Reading a nanobody interface on a basic ribosomal protein, one design at a time

The target here is small ribosomal subunit protein bS20 from an unclassified member of the Elusimicrobiota, and the sequence shown may be only one domain of it. Proteins of this family bind ribosomal RNA, which fits a surface crowded with lysine and arginine. Nothing described below was made or tested in a lab: the structures and the binding outcomes are all computed.

Target: MAKLKTGRHTGSLKQARKSKRQQKFNRNVKFNIRVAIKTLRKAVTDKNTEAIKKALSEAVSKIDKAAKHNIFHPNASNRKKSQMMRLASGASK

The starting binder is a nanobody, numbered here sequentially along the chain rather than by an antibody scheme.

Starting design: QVQLQESGGGLVQPGGSLTLSCAASGYDPKISMDGWFRQAPGKENEGVAAIEVKEGDSTYADSVKGRFTISRDNAKDTVYLRMNSLKPEDTAIYYCASLSDDDDYDGDSDYWGQGTQVTVSS

Backbone model:
């Protein structure tokens, strides 16, 4: 019979605190992406070419940050960047 | 469907305080997070604070940590931004937002307020 380790509960507490810290970081990154997408949609609606270019660049940068920190899978990140590029060009329905 | 209404903006002196409110009407079970962002003159939109609807965990931009507090009254479906020690650089239009937890977000499932002006001037 395998002996039960006495430190098991301590390890679970460390994982819970680490998970909470990661959740807060992920929330901040996702929130900034949502704001960037809103900014891009506004620029497209206004037909402001300079604002579209700037907002697209910002949205792509924030999506890449999410991929760098494993918040998005690289495939999901690439698909989301393609969505942003279509939005900027007005190709979306 | 959710509609958001901000209030509480105004003119204050540096070092002053304001509390912004964002009242939500309607219901959408996909909403998992509320937040505030701002746009200062000539600057890009900046996320300020966010709070999870269920668990109340909050996050802040570095520029406002220690000065701003986000909170939510679940009974009233209202989110607040308490702003203390205000500085001229906090001058902006403040918008509230209610965000879904959909990672495939394309802009259709979120709700946005119309904004409220905060001016910090001596």
């Amino acid at each position: 019979m395998a002996k039960l380790k006495t430190g098991r509960h301590t390890g679970s507490l460390k994982q819970a605190r680490k998970s909470k810290r990661q959740q807060k970081f992920n929330r901040n990154v996702k929130f900034n992406i949502r704001v960037a997408i809103k900014t891009l949609r506004k620029a497209v609606t206004d037909k402001n070419t300079e604002a579209i270019k700037k907002a697209l660049s910002e949205a792509v940068s924030k999506i890449d940050k999410a991929a760098k920190h494993n918040i998005f899978h690289p495939n999901a990140s690439n698909r989301k960047k393609s969505q942003m590029m279509r939005l900027a060009s007005g190709a979306s329905k | 469907q959710v509609q958001l209404q901000e209030s509480g903006g105004g003119l204050v002196q540096p070092g002053g305080s304001l509390t912004l409110s964002c009242a939500a009407s309607g219901y959408d079970p996909k909403i998992s997070m509320d937040g505030w962002f701002r746009q200062a003159p000539g600057k890009e939109n900046e996320g300020v604070a966010a709070i999870e609807v269920k668990e109340g965990d909050s996050t802040y931009a570095d520029s406002v940590k220690g000065r701003f507090t986000i909170s939510r009254d679940n009974a009233k479906d209202t989110v607040y931004l308490r702003m203390n020690s205000l500085k001229p650089e906090d001058t902006a239009i403040y918008y509230c937002a209610s965000l879904s937890d959909d990672d495939d977000y394309d802009g259709d499932s979120d709700y946005w307020g119309q904004g409220t002006q905060v001016t910090v001037s001596s």

In its modelled pose, this nanobody sat mainly against target helices. Its CDR3 is rich in aspartate: D103 formed a salt bridge with target K30, and D110 formed one with target R34. In CDR2, E52 paired with target R27, and D57 with target K20 and R27. Greasy contacts filled the space between these charges. Binder M33 and L99 packed on target F31, Y105 lay on target R34 and I37, and framework W112 covered target R34 and K38. Below, "the parent sequence" means the best-ranked design so far, and each new design was compared with it.

The first design carried G35L/D103L/G107S. G35, in CDR1, made only slight contact with target F31. D103 held the K30 salt bridge and a backbone hydrogen bond to target K80, and G107 just brushed target R41. Computed binding went down by a large margin, so the parent sequence stayed as it was. The model gave no reliable pose, so there are no new contacts to read. One plausible factor is that D103L put a neutral, greasy side chain where an acid had faced a lysine, but the three mutations were not separated.

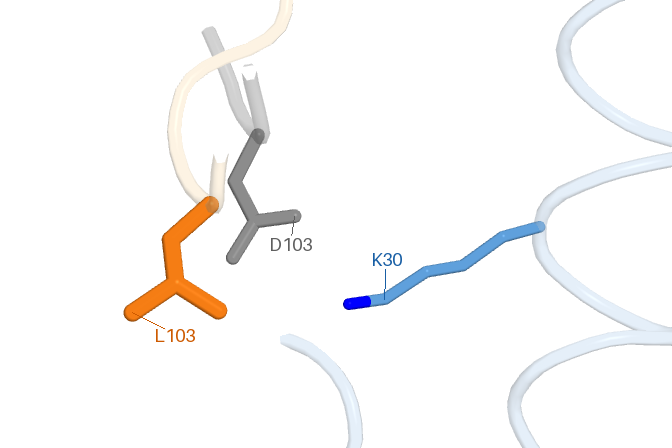
Close-up of D103L near target K30, with the old side chain gray, the new one orange and the target residue blue; the variant is laid onto the earlier design's pose. Only one of the repeated predictions is pictured each time, with dashes for its possible hydrogen bonds; the text goes by what most predictions agree on, which may be fewer bonds.

Next came E52D/L99Y/Y105F. E52 packed on target R27 and formed a salt bridge with it, L99 packed on target F31 and R34, and Y105 packed on target R34 and I37 with a backbone hydrogen bond to K80. This design ranked better in the predictions, and all three mutations were carried forward. D52 kept the salt bridge, and Y99 still covered F31 and R34. F105 now packed on target K30, I33, R34, F72 and K80, while neighboring D101 gained salt bridges with R27 and K30. The likely reason is that phenylalanine, lacking tyrosine's polar hydroxyl, suits this partly greasy patch, though the gain belongs to the set.

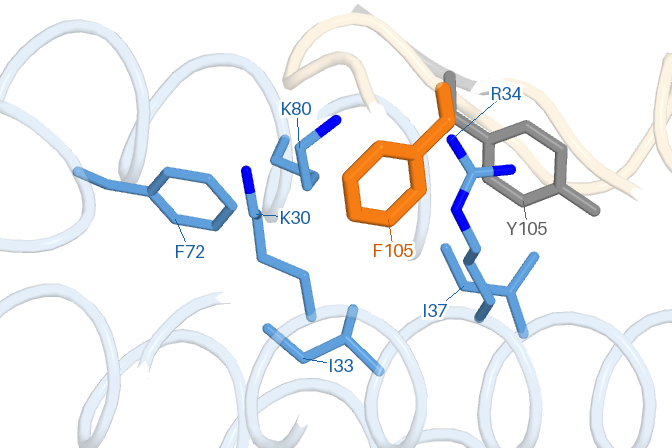
Close-up of Y105F with target K30, I33, R34, I37, F72 and K80.

F105Y/G107F then changed two CDR3 positions. F105 had the broad packing just described, and G107 still only grazed target R41. The design ranked worse by computed binding, and the parent sequence was kept. F107 took over much of the patch, packing on target I33, R34, I37, F72 and K80, while Y105 was left with just a backbone hydrogen bond to K80. The new ring seems to have displaced the old one rather than adding to it, and framework E44 lost its salt bridge with target K62 as well.

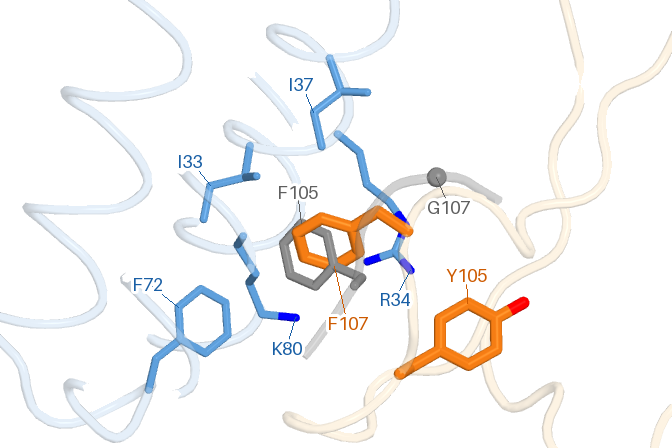
Close-up of F105Y and G107F with target I33, R34, I37, F72 and K80; the old binder is laid onto the new pose.

The following design was G35N/D52G/Y99Q. G35 lightly touched target F31, D52 held the salt bridge with target R27, and Y99 packed on target F31 and R34. Predicted binding fell sharply, and none of the mutations was kept. No trustworthy pose came out, so the new contacts are unknown. The set removed both an acid facing an arginine and an aromatic ring facing F31, and either loss could plausibly hurt.

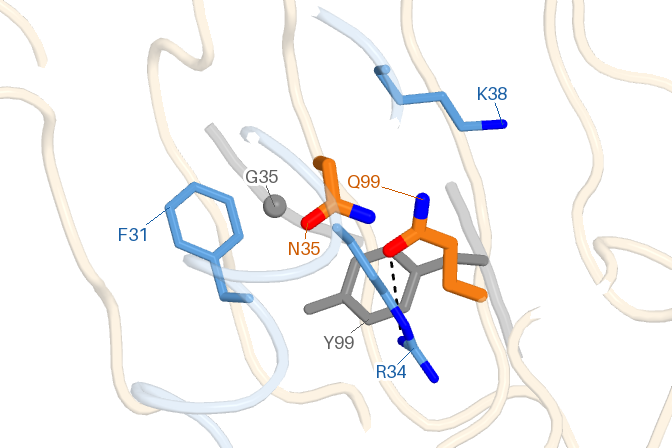
Close-up of Y99Q and G35N with target F31, R34 and K38.

D101S/G107R/D110E stayed within CDR3. D101 packed on target R27 and formed salt bridges with R27 and K30, G107 had its marginal contact with R41, and D110 formed a salt bridge with target R34. The design ranked far worse in the computation, so the parent sequence was unchanged. Again the pose was too uncertain to interpret. A reasonable inference is that losing an acid and adding an arginine both work against a strongly positive surface.

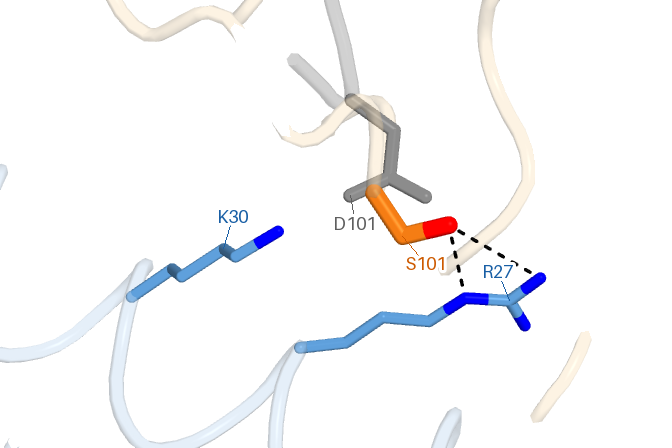
Close-up of D101S with target R27 and K30.

K54R/S100K came next. K54, in CDR2, had no lasting contact with the target, and S100, in CDR3, gave a backbone hydrogen bond to target R34. Computed binding went up, and both mutations joined the parent sequence. R54 still touched nothing steadily, and K100 kept the same backbone bond, which does not depend on its side chain. D104 gained a backbone hydrogen bond to target K80, while D101 lost its packing on R27 but not its salt bridges. These small shifts don't really explain the improvement.

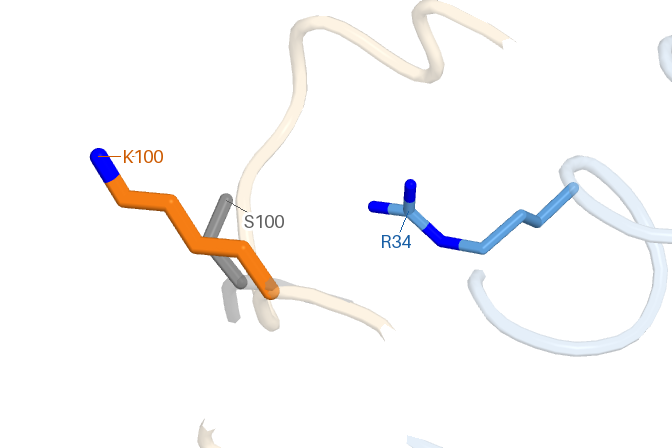
Close-up of S100K with target R34.

The next design combined S32N/D106N/G107P. S32, in CDR1, had no steady contact, D106 was only marginally in touch with target R34, and G107 with R41. This one ranked better by predicted binding, and all three mutations were carried forward. N32 and N106 behaved much like the residues they replaced. P107 packed on target I37, and D108 beside it gained a salt bridge with R41, although D102 lost its bonds to R34. Proline offers more greasy surface than glycine and a stiffer backbone, which may have helped here.

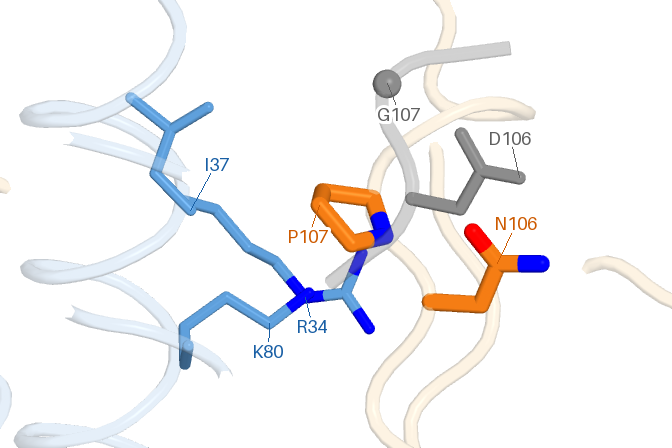
Close-up of G107P and D106N with target R34, I37 and K80; the old binder is laid onto the new pose.

S58D/Y99D/D110E was tried on that new parent sequence. S58, in CDR2, lightly touched target K24, Y99 packed on target F31 and R34, and D110 both packed on R34 and formed a salt bridge with it. Computed binding dropped by a large margin, and the parent sequence stood. The model did not settle on a dependable pose. Aspartate at 99 cannot cover F31 as an aromatic ring does, which is one likely problem among the three mutations.

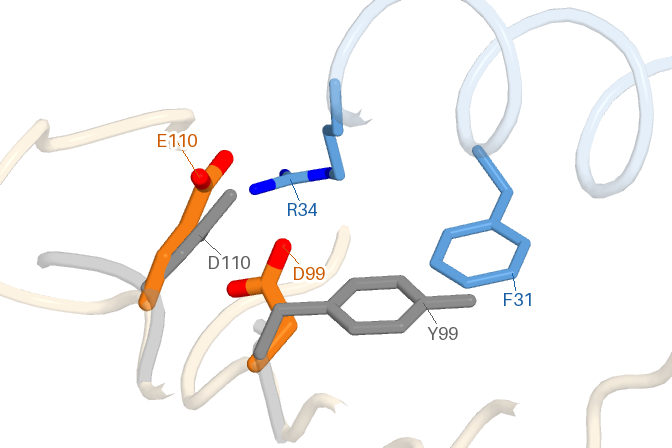
Close-up of D110E and Y99D with target F31 and R34; the variant is laid onto the earlier design's pose.

Then came G35T/S58N/D110S. The old residues were the ones already described: G35 near target F31, S58 near K24, and D110 paired with R34. The design ranked far worse in the predictions and was set aside, once more without a pose worth reading. Serine carries no charge, so D110S would remove the salt bridge with R34, a plausible though unisolated cause.

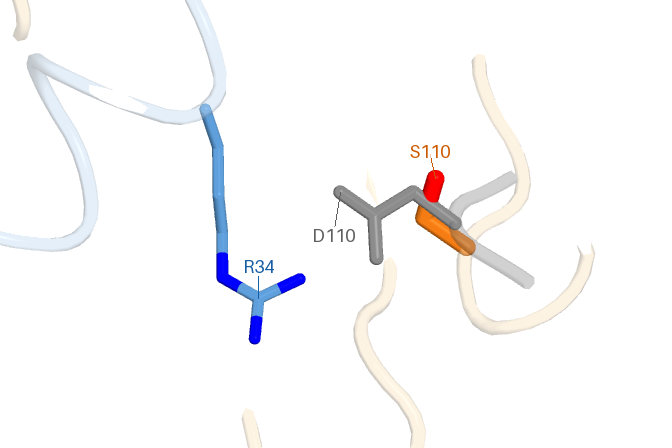
Close-up of D110S with target R34; the variant is laid onto the earlier design's pose.

T59S/Y99F/D108S made three modest-looking changes. T59, in CDR2, packed on target K24, Y99 on F31 and R34, and D108 formed the salt bridge with R41. Predicted binding nevertheless went down a lot, and the parent sequence was retained. S59 and F99 kept the packing of their predecessors, but S108 had no steady contact. The lost charge pair with R41 is the clearest visible deficit, though it may not account for so large a drop.

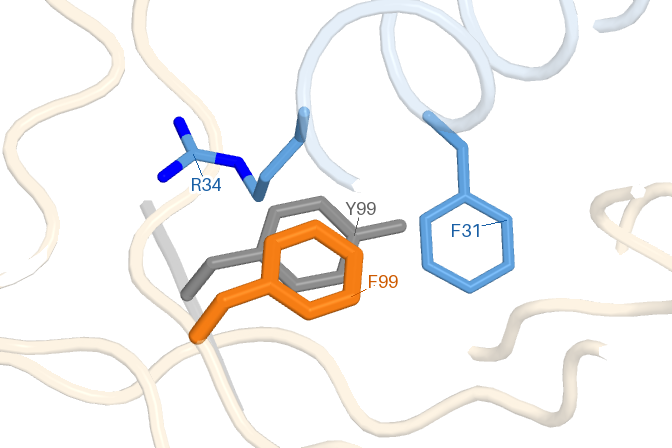
Close-up of Y99F with target F31 and R34.

In S58Y/D102Y/F105N, S58 and D102 had only slight contacts, with target K24 and K30 respectively. F105 packed on K30, I33, R34, I37, F72 and K80. The design ranked far worse by computed binding, and nothing was carried forward. Y58 and Y102 gained little, N105 was left just grazing K80, and the whole pose shifted, costing salt bridges from E44 to K62 and from D101 to K30. Small, polar asparagine is probably a poor replacement for a ring in this patch.

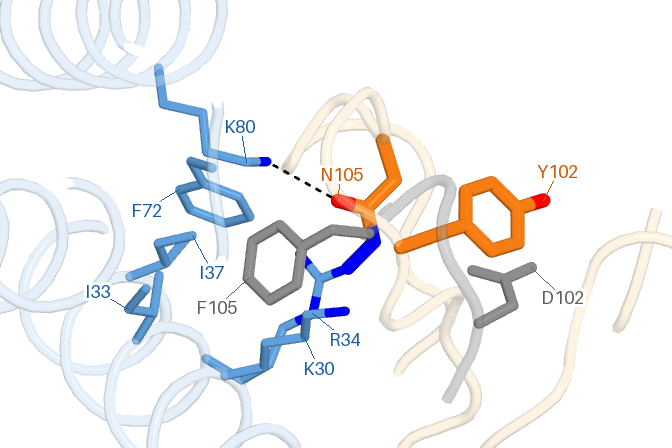
Close-up of F105N and D102Y with target K30, I33, R34, I37, F72 and K80.

Y99G/D101E/F105L altered three well-connected CDR3 residues: Y99 on target F31 and R34, D101 bridging R27 and K30, and F105 across its broad patch. Computed binding was much lower, so the parent sequence remained. G99 touched nothing steadily, E101 kept only the R27 salt bridge, and L105 held on to K30, I33 and F72 but not R34, I37 or K80. D103 picked up K30, yet the overall loss of side-chain contact fits the result.

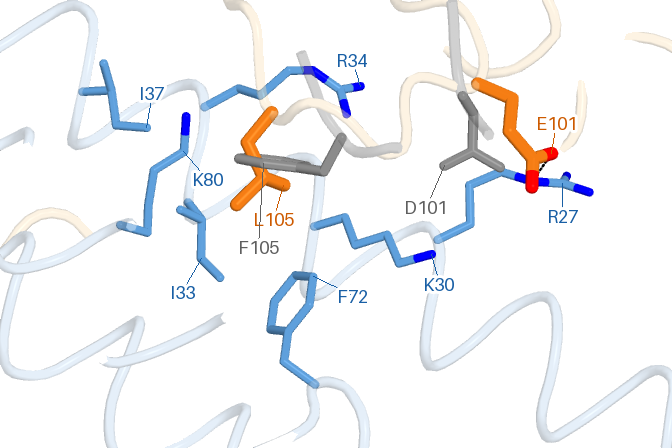
Close-up of F105L and D101E with target R27, K30, I33, R34, I37, F72 and K80.

S58N/T59W/N106D followed. S58 lightly touched target K24, T59 packed on K24, and N106 was marginal to R34. The design ranked worse in the computation and was not adopted. W59 actually spread over K24, R27 and N28, while N58 and D106 changed little. The contacts don't explain the decline; more buried surface simply did not bring a better prediction.

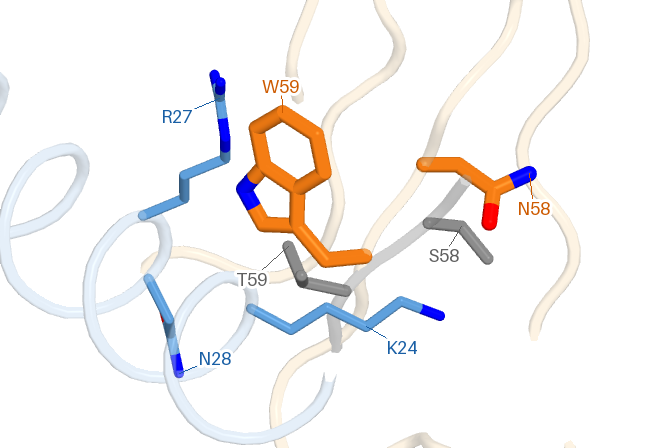
Close-up of T59W and S58N with target K24, R27 and N28.

E55D/S58T was a gentler CDR2 pair. E55 slightly touched target K20, and S58 slightly touched K24. Computed binding was essentially unchanged, and the parent sequence was kept. D55 lost its faint contact, T58 formed a backbone hydrogen bond to K24, and D57 gained a salt bridge with K24. Perhaps these small changes offset one another, or perhaps this edge matters little.

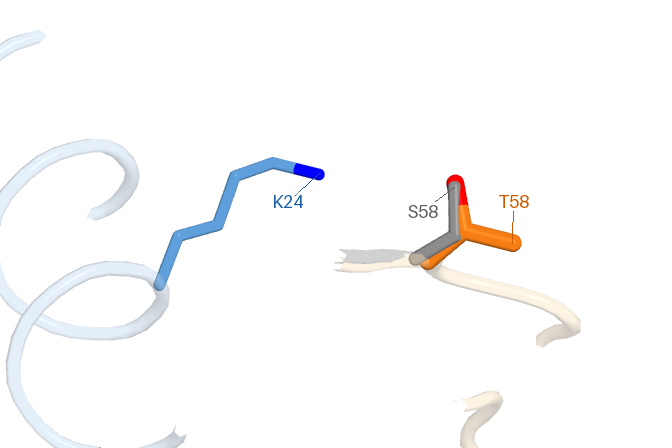
Close-up of S58T with target K24.

D57E/Y99F/D101Y tested charge and aromatic positions together. D57 formed a salt bridge with target K20, Y99 packed on F31 and R34, and D101 bridged R27 and K30. The design ranked far worse by predicted binding and was dropped. E57 paired with K24 instead, F99 packed as Y99 had, and Y101 packed on R27 and K30 without a salt bridge. Losing the acid at 101 is a likely contributor, since tyrosine cannot replace its charge.

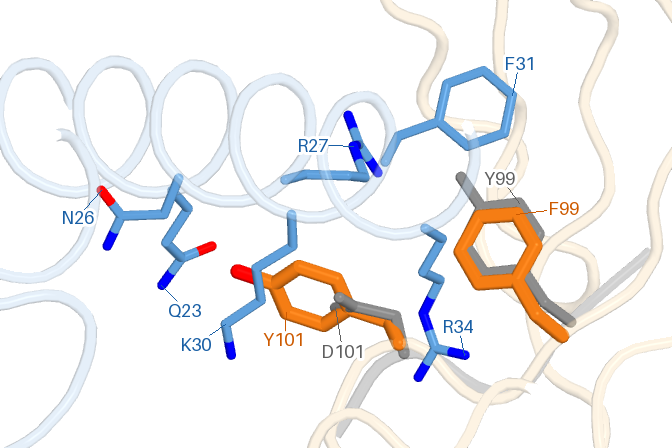
Close-up of D101Y and Y99F with target Q23, N26, R27, K30, F31 and R34.

A50Y/S58N/F105Y was the last design. A50, in CDR2, grazed target F31, S58 grazed K24, and F105 had its wide packing. Computed binding went down by a large margin, leaving the parent sequence in place. Y50 packed on N28 and F31 and hydrogen bonded to N28, but Y105 no longer packed on K30 or I33. The added hydroxyl may suit the patch less well, although the bulkier residue at 50 could equally be to blame.

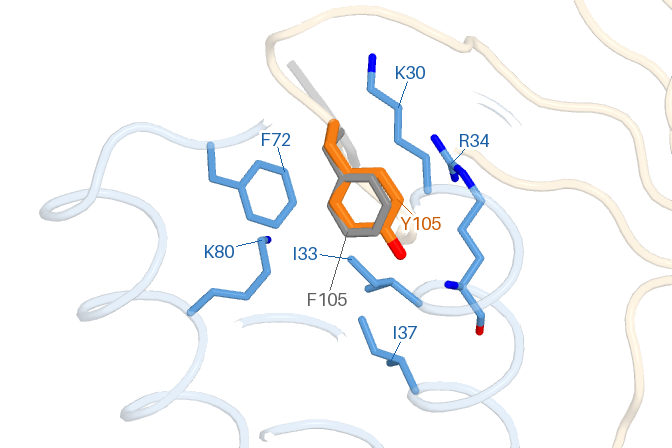
Close-up of F105Y with target K30, I33, R34, I37, F72 and K80.

The overall best was therefore the design with S32N/E52D/K54R/L99Y/S100K/Y105F/D106N/G107P, which ranked far better than the start in predicted binding.

Final design: QVQLQESGGGLVQPGGSLTLSCAASGYDPKINMDGWFRQAPGKENEGVAAIDVREGDSTYADSVKGRFTISRDNAKDTVYLRMNSLKPEDTAIYYCASYKDDDDFNPDSDYWGQGTQVTVSS

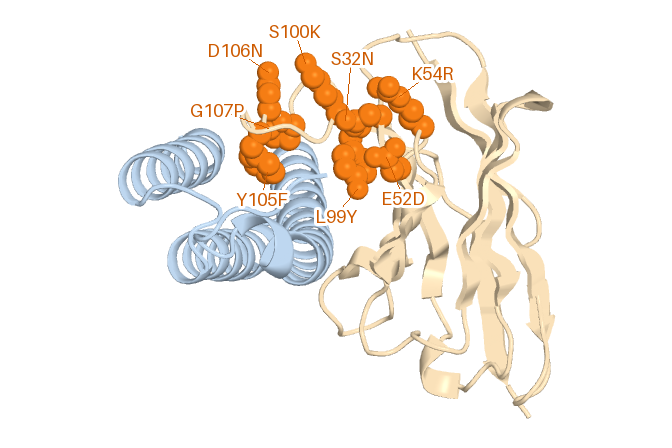
The whole final complex, with the target pale blue, the binder pale orange, and the side chains that differ from the start shown as orange spheres.

What does this target want from a binder? The predictions favor acids placed opposite particular basic residues: D52 on R27, D57 on K20, D101 between R27 and K30, D108 on R41 and D110 on R34. Every design that changed 101 or 110 ranked far worse, even with glutamate there, though always alongside other mutations. Negative charge isn't useful everywhere, since D106N and S100K both sat in sets that ranked better. Between the charges, the predictions favor phenylalanine at 105, over the patch from K30 to K80, and tyrosine at 99, against F31 and R34. Asparagine, leucine and tyrosine at 105 all appeared in lower-ranked sets, as did glutamine, aspartate, glycine and phenylalanine at 99. Proline at 107 looks suitable, and glycine at 35 seems best left alone, because leucine, asparagine and threonine there all came with large predicted losses. Finally, be wary of bulk for its own sake: F107, W59 and Y50 all gained contacts, yet each belonged to a design that ranked worse.